Mutating a minibinder against a Haladaptatus PC4 domain protein

The target is the transcriptional coactivator p15 (PC4) C-terminal domain-containing protein from Haladaptatus.

Target sequence: MQPLPKASDIPAGWEQSPIRGDEIELRHQNGDIAVKAVRATSADEWKLEMEDSIGNRYTTVRPVGQADTKTQAVSALVALAEAVSDLRNERDDMLPHDIVREVKRGQRVPV

Starting binder sequence: MLSAAFKSERDRRAFFRRARSMYRRIRRARRAGRGGSPETRRAIRAFVDYIQRGLPHYFRFFSQ

All structures and binding outcomes here are computed, and none has been measured.

Is the binder mutation Phe16Tyr harmful or helpful?

Prediction: Harmful, apparently. In the binder's first helix, either ring rests against target Leu95 and His97, but with tyrosine, binder Tyr58 loses its hydrogen bond to that histidine. The added hydroxyl may disturb the local fit.

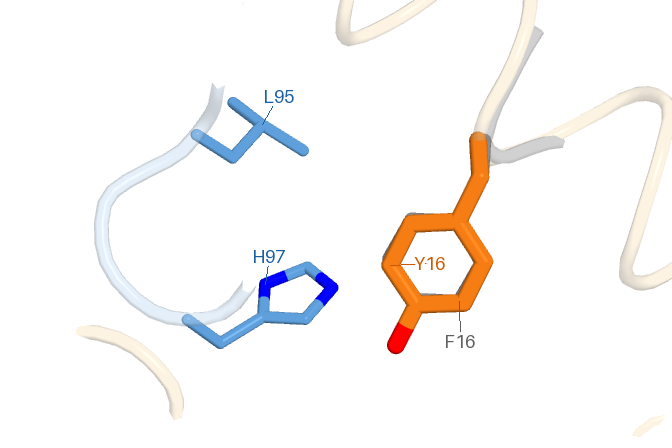
Phe16Tyr, with the old side chain gray, the new one orange, and target Leu95 and His97 blue. The close-ups each come from a single predicted structure, whose polar contacts are dashed; the text counts only contacts that most of the models share.

Is Phe59His expected to be a gain-of-affinity mutation?

Prediction: No, it reduces affinity sharply. Binder Phe59 reaches from a loop to target Ile54, Tyr58 and Thr60, while the histidine design cannot be placed reliably. A smaller, more polar ring probably suits this largely hydrophobic patch poorly.

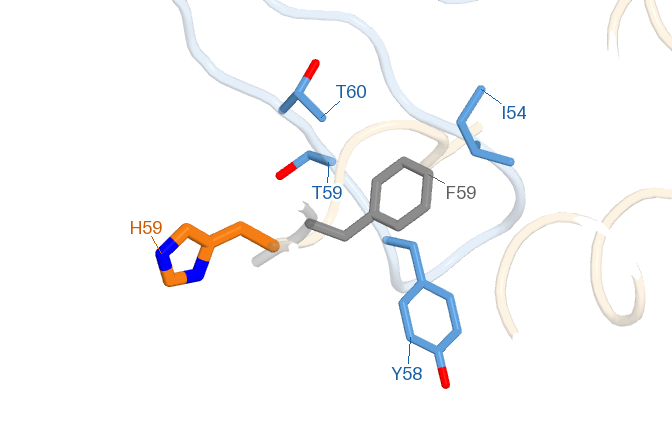
Phe59His overlaid on the parent's pose, with target Ile54, Tyr58, Thr59 and Thr60.

In what direction, if any, would Ser63Val move modelled binding?

Prediction: No direction; it stays about level. This binder loop serine only grazes target Arg57, and valine makes no lasting contact, so little seems to be at stake.

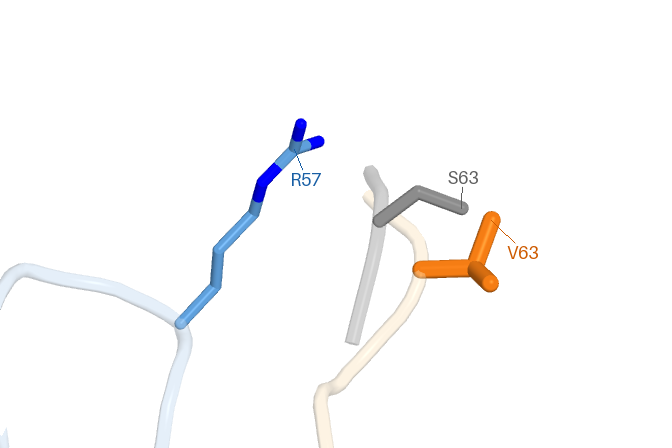
Ser63Val beside target Arg57.

How would predicted binding shift if the binder took on Arg20Leu?

Prediction: It would likely weaken greatly. Arg20, in the binder's first helix, lies against target Asp93 and Leu95 and forms a salt bridge with Asp98. Leucine leaves the binding mode uncertain. The arginine's contacts appear to outweigh any repulsion from nearby target Arg101.

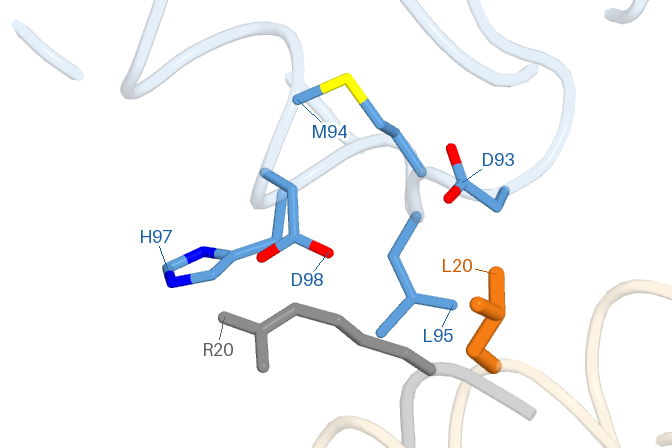
Arg20Leu with target Asp93, Met94, Leu95, His97 and Asp98.

In which direction does Phe16Thr push computed binding?

Prediction: Downward. Threonine gives up the ring's steady contacts with target Leu95 and His97, although binder Phe62 now touches target Thr59. Taken with the tyrosine result, this suggests that position 16 needs a side chain both large and nonpolar.

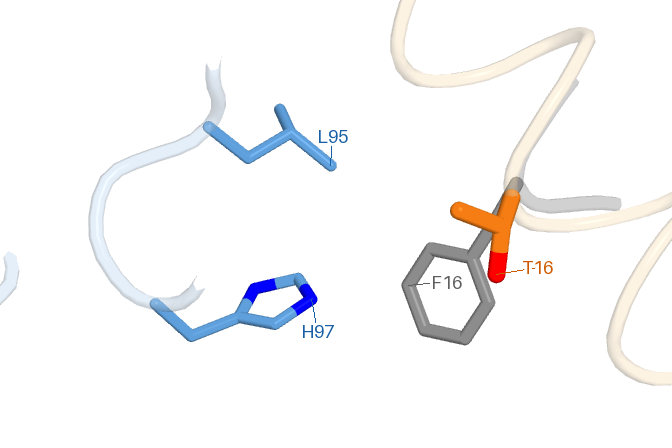
Phe16Thr beside target Leu95 and His97.

Should Ala19Asp be labelled gain, loss or neutral for predicted binding?

Prediction: Loss, and a large one. Ala19, in the binder's first helix, just brushes target Leu95, and with aspartate no dependable complex emerges. The likely cost is crowding a charge against a hydrophobic side chain.

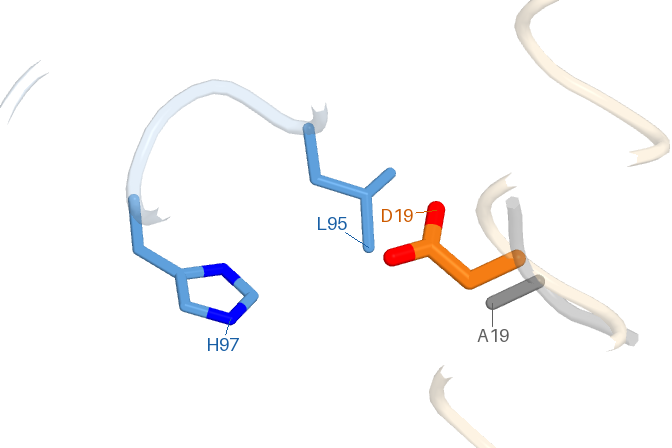
Ala19Asp overlaid on the parent's pose, with target Leu95 and His97.

Is Arg60Thr harmful or helpful?

Prediction: Neither, apparently. This binder loop residue hydrogen-bonds to target Thr59 backbone to backbone, and threonine keeps that bond, which may explain the tolerance. Binder Phe61 loses touch with target Arg57 at no evident cost. The starting binder remains the parent sequence.

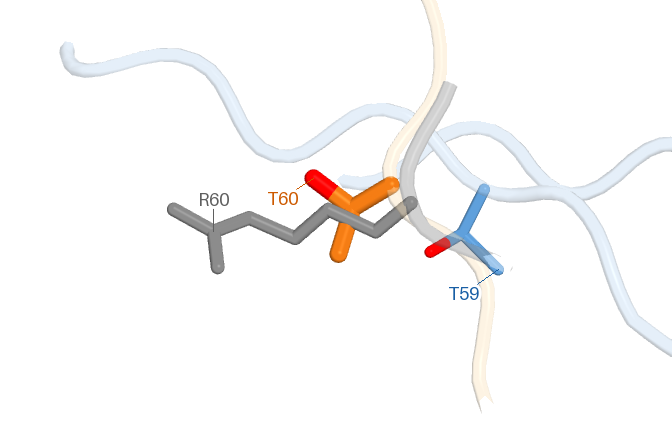
Arg60Thr beside target Thr59.

Is Phe62Val expected to be a gain-of-affinity mutation?

Prediction: Yes, affinity improves. Valine preserves the binder loop's backbone hydrogen bond to target Arg57 and adds contact with target Thr59. Beta-branched residues favor extended backbones, which may help the loop lie along this target strand. This design becomes the parent sequence.

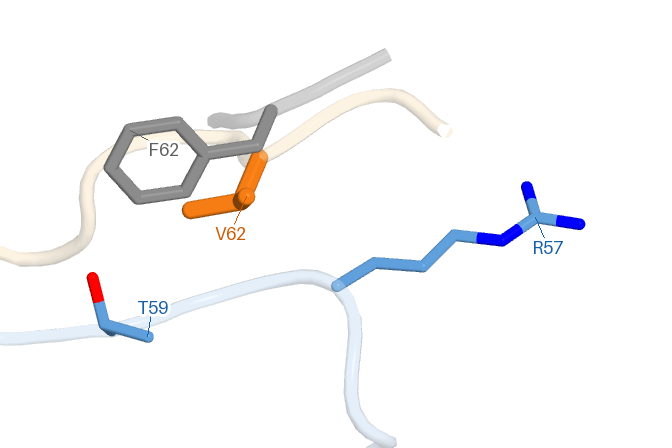
Phe62Val with target Arg57 and Thr59.

In what direction, if any, would Arg24Gln move modelled binding?

Prediction: No direction; it roughly holds. From the binder's first helix, both residues touch target Asp92 and Asp93. Glutamine replaces a salt bridge to Asp92 with a hydrogen bond, seemingly an adequate exchange at this acidic loop. The parent sequence keeps arginine.

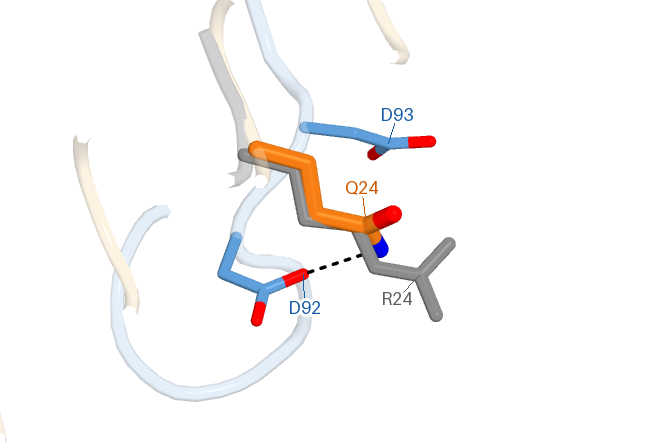
Arg24Gln with target Asp92 and Asp93.

How would predicted binding shift if the binder took on Phe61Glu?

Prediction: It would probably strengthen. Glutamate retains this loop position's contacts with target Arg57 and Tyr58 and adds a salt bridge to that arginine, a plausible source of the gain. Binder Tyr23 also picks up contact with target Pro96. The parent sequence now carries Phe61Glu/Phe62Val.

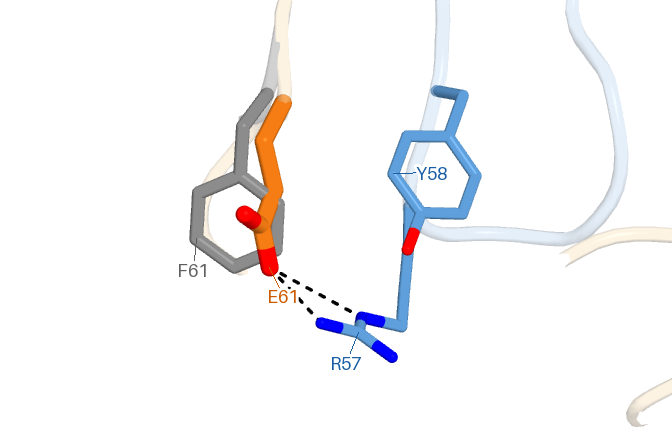
Phe61Glu with target Arg57 and Tyr58.

In which direction does Arg60Thr push computed binding in this new parent sequence?

Prediction: Nowhere; it stays about the same. Threonine no longer nestles against target Thr59 as arginine does, and binder Tyr23 loses contact with target Asp93. The backbone hydrogen bond to Thr59 survives and again seems to be what matters. The mutation is not kept.

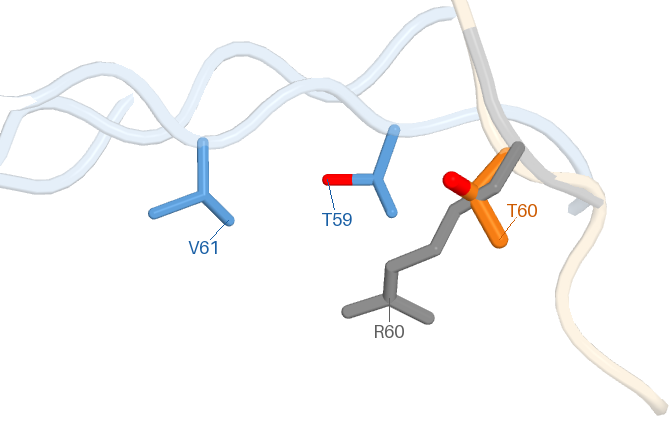
Arg60Thr with target Thr59 and Val61.

Does Tyr23Lys count as gain, loss or neutral for predicted binding?

Prediction: Loss, by a wide margin. Tyr23, in the binder's first helix, hydrogen-bonds to target Asp52 and sits among Ile54, Asp93, Met94, Leu95 and Pro96. The lysine design finds no convincing placement. Lysine could in principle pair with an aspartate, but it probably cannot replace the ring's broad surface.

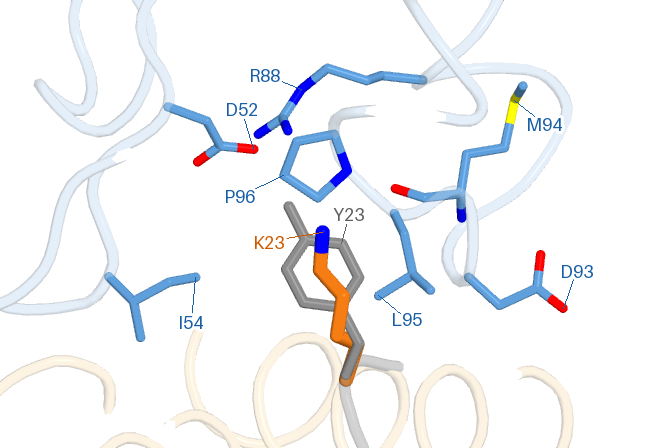
Tyr23Lys overlaid on the parent's pose, with target residues including Asp52, Ile54, Met94 and Leu95.

Is Arg34Leu harmful or helpful?

Prediction: Neither, apparently. This binder loop position has no persistent contact with the target as arginine or leucine, which presumably explains the indifference. The parent sequence stands.

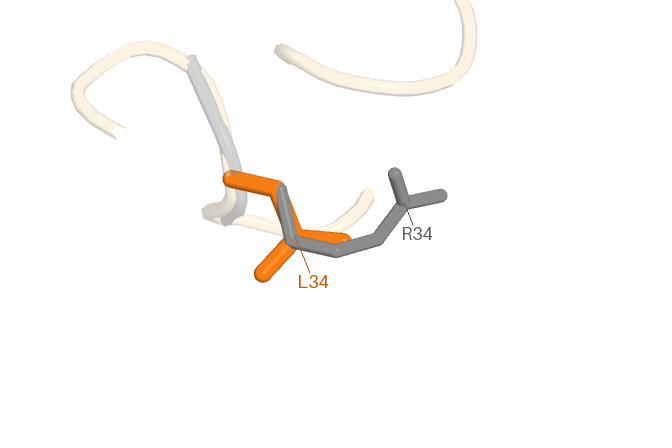
Arg34Leu, with no target residue near enough to draw.

Is Phe59Val expected to be a gain-of-affinity mutation?

Prediction: No, affinity falls steeply. Valine still reaches target Tyr58 and Thr60 but loses Ile54 and Thr59. Binder Tyr58 also loses its backbone hydrogen bond to target Thr60 and its contact with Pro96, and binder Arg30 loses its salt bridge to target Asp32, though binder Tyr23 gains packing against target Asp52. Since histidine also fares badly, a large hydrophobic ring here seems to anchor the loop.

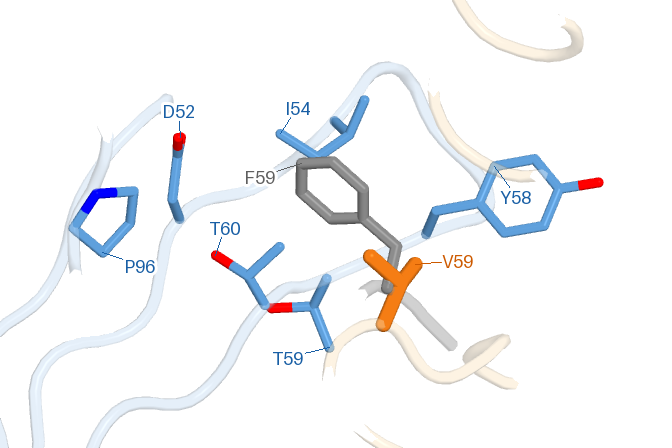
Phe59Val with target residues including Ile54, Tyr58, Thr59 and Thr60.

In what direction, if any, would Arg12Gln move modelled binding?

Prediction: No direction; it essentially stays put. Neither side chain steadily engages the target from this early part of the binder's first helix. Binder Tyr23 loses contact with target Asp93, again without apparent penalty. The parent sequence is unchanged.

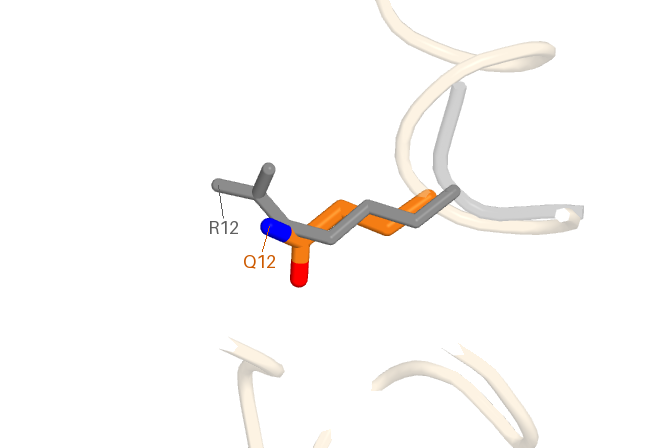
Arg12Gln, with no target residue close enough to show.

How would predicted binding shift if the current parent sequence took on Phe16Tyr?

Prediction: It would likely weaken greatly. Tyrosine meets target Leu95 and His97 just as phenylalanine does, so the contacts do not explain the drop. As in the starting binder, the hydroxyl may be poorly accommodated.

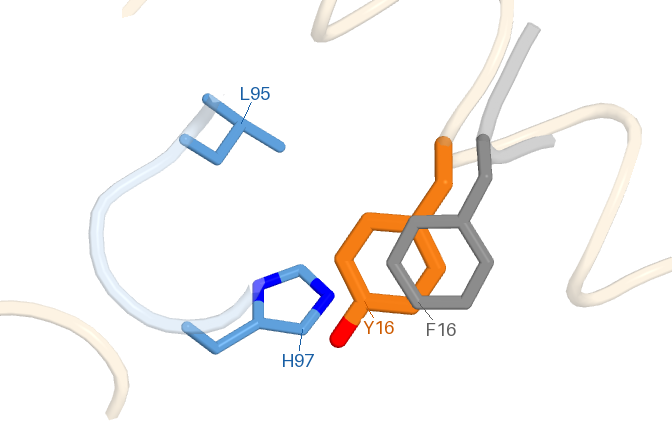
Phe16Tyr with target Leu95 and His97.

The best design overall carries Phe61Glu/Phe62Val and is predicted to bind better than the starting binder, with a confidently modelled interface.

Final binder sequence: MLSAAFKSERDRRAFFRRARSMYRRIRRARRAGRGGSPETRRAIRAFVDYIQRGLPHYFREVSQ

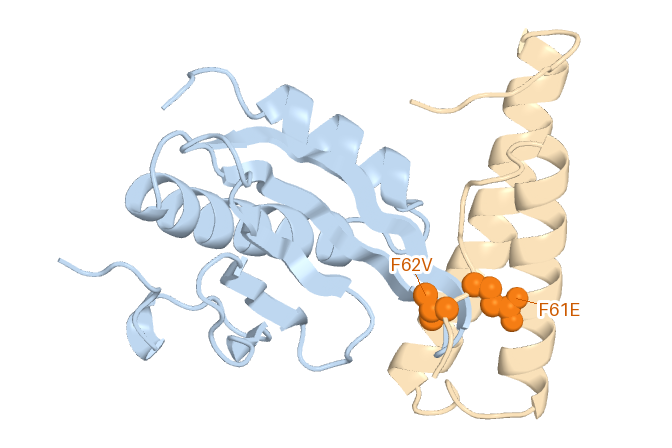
The final complex, with the target pale blue, the binder pale orange and the Phe61Glu/Phe62Val side chains as orange spheres.

Against this target, the predictions favor an aromatic core of binder Phe16, Tyr23 and Phe59 covering the surface around target Ile54 and Leu95, with Tyr23 also hydrogen-bonding to target Asp52. Alongside it, they favor keeping binder Ala19, small and uncharged, and binder Arg20, paired with target Asp98. Along the target strand bearing Arg57 and Thr59, they favor backbone hydrogen bonds from binder positions 60 and 62, with glutamate at 61 to meet the arginine's charge and a compact valine at 62.

Binder positions 12, 24, 34, 60 and 63 tolerate the mutations tried, without benefit. The predictions argue against replacing the core rings with smaller or more polar side chains, adding even a hydroxyl at 16, placing an acid at 19, or trading the salt bridge at 20 for a hydrophobic residue.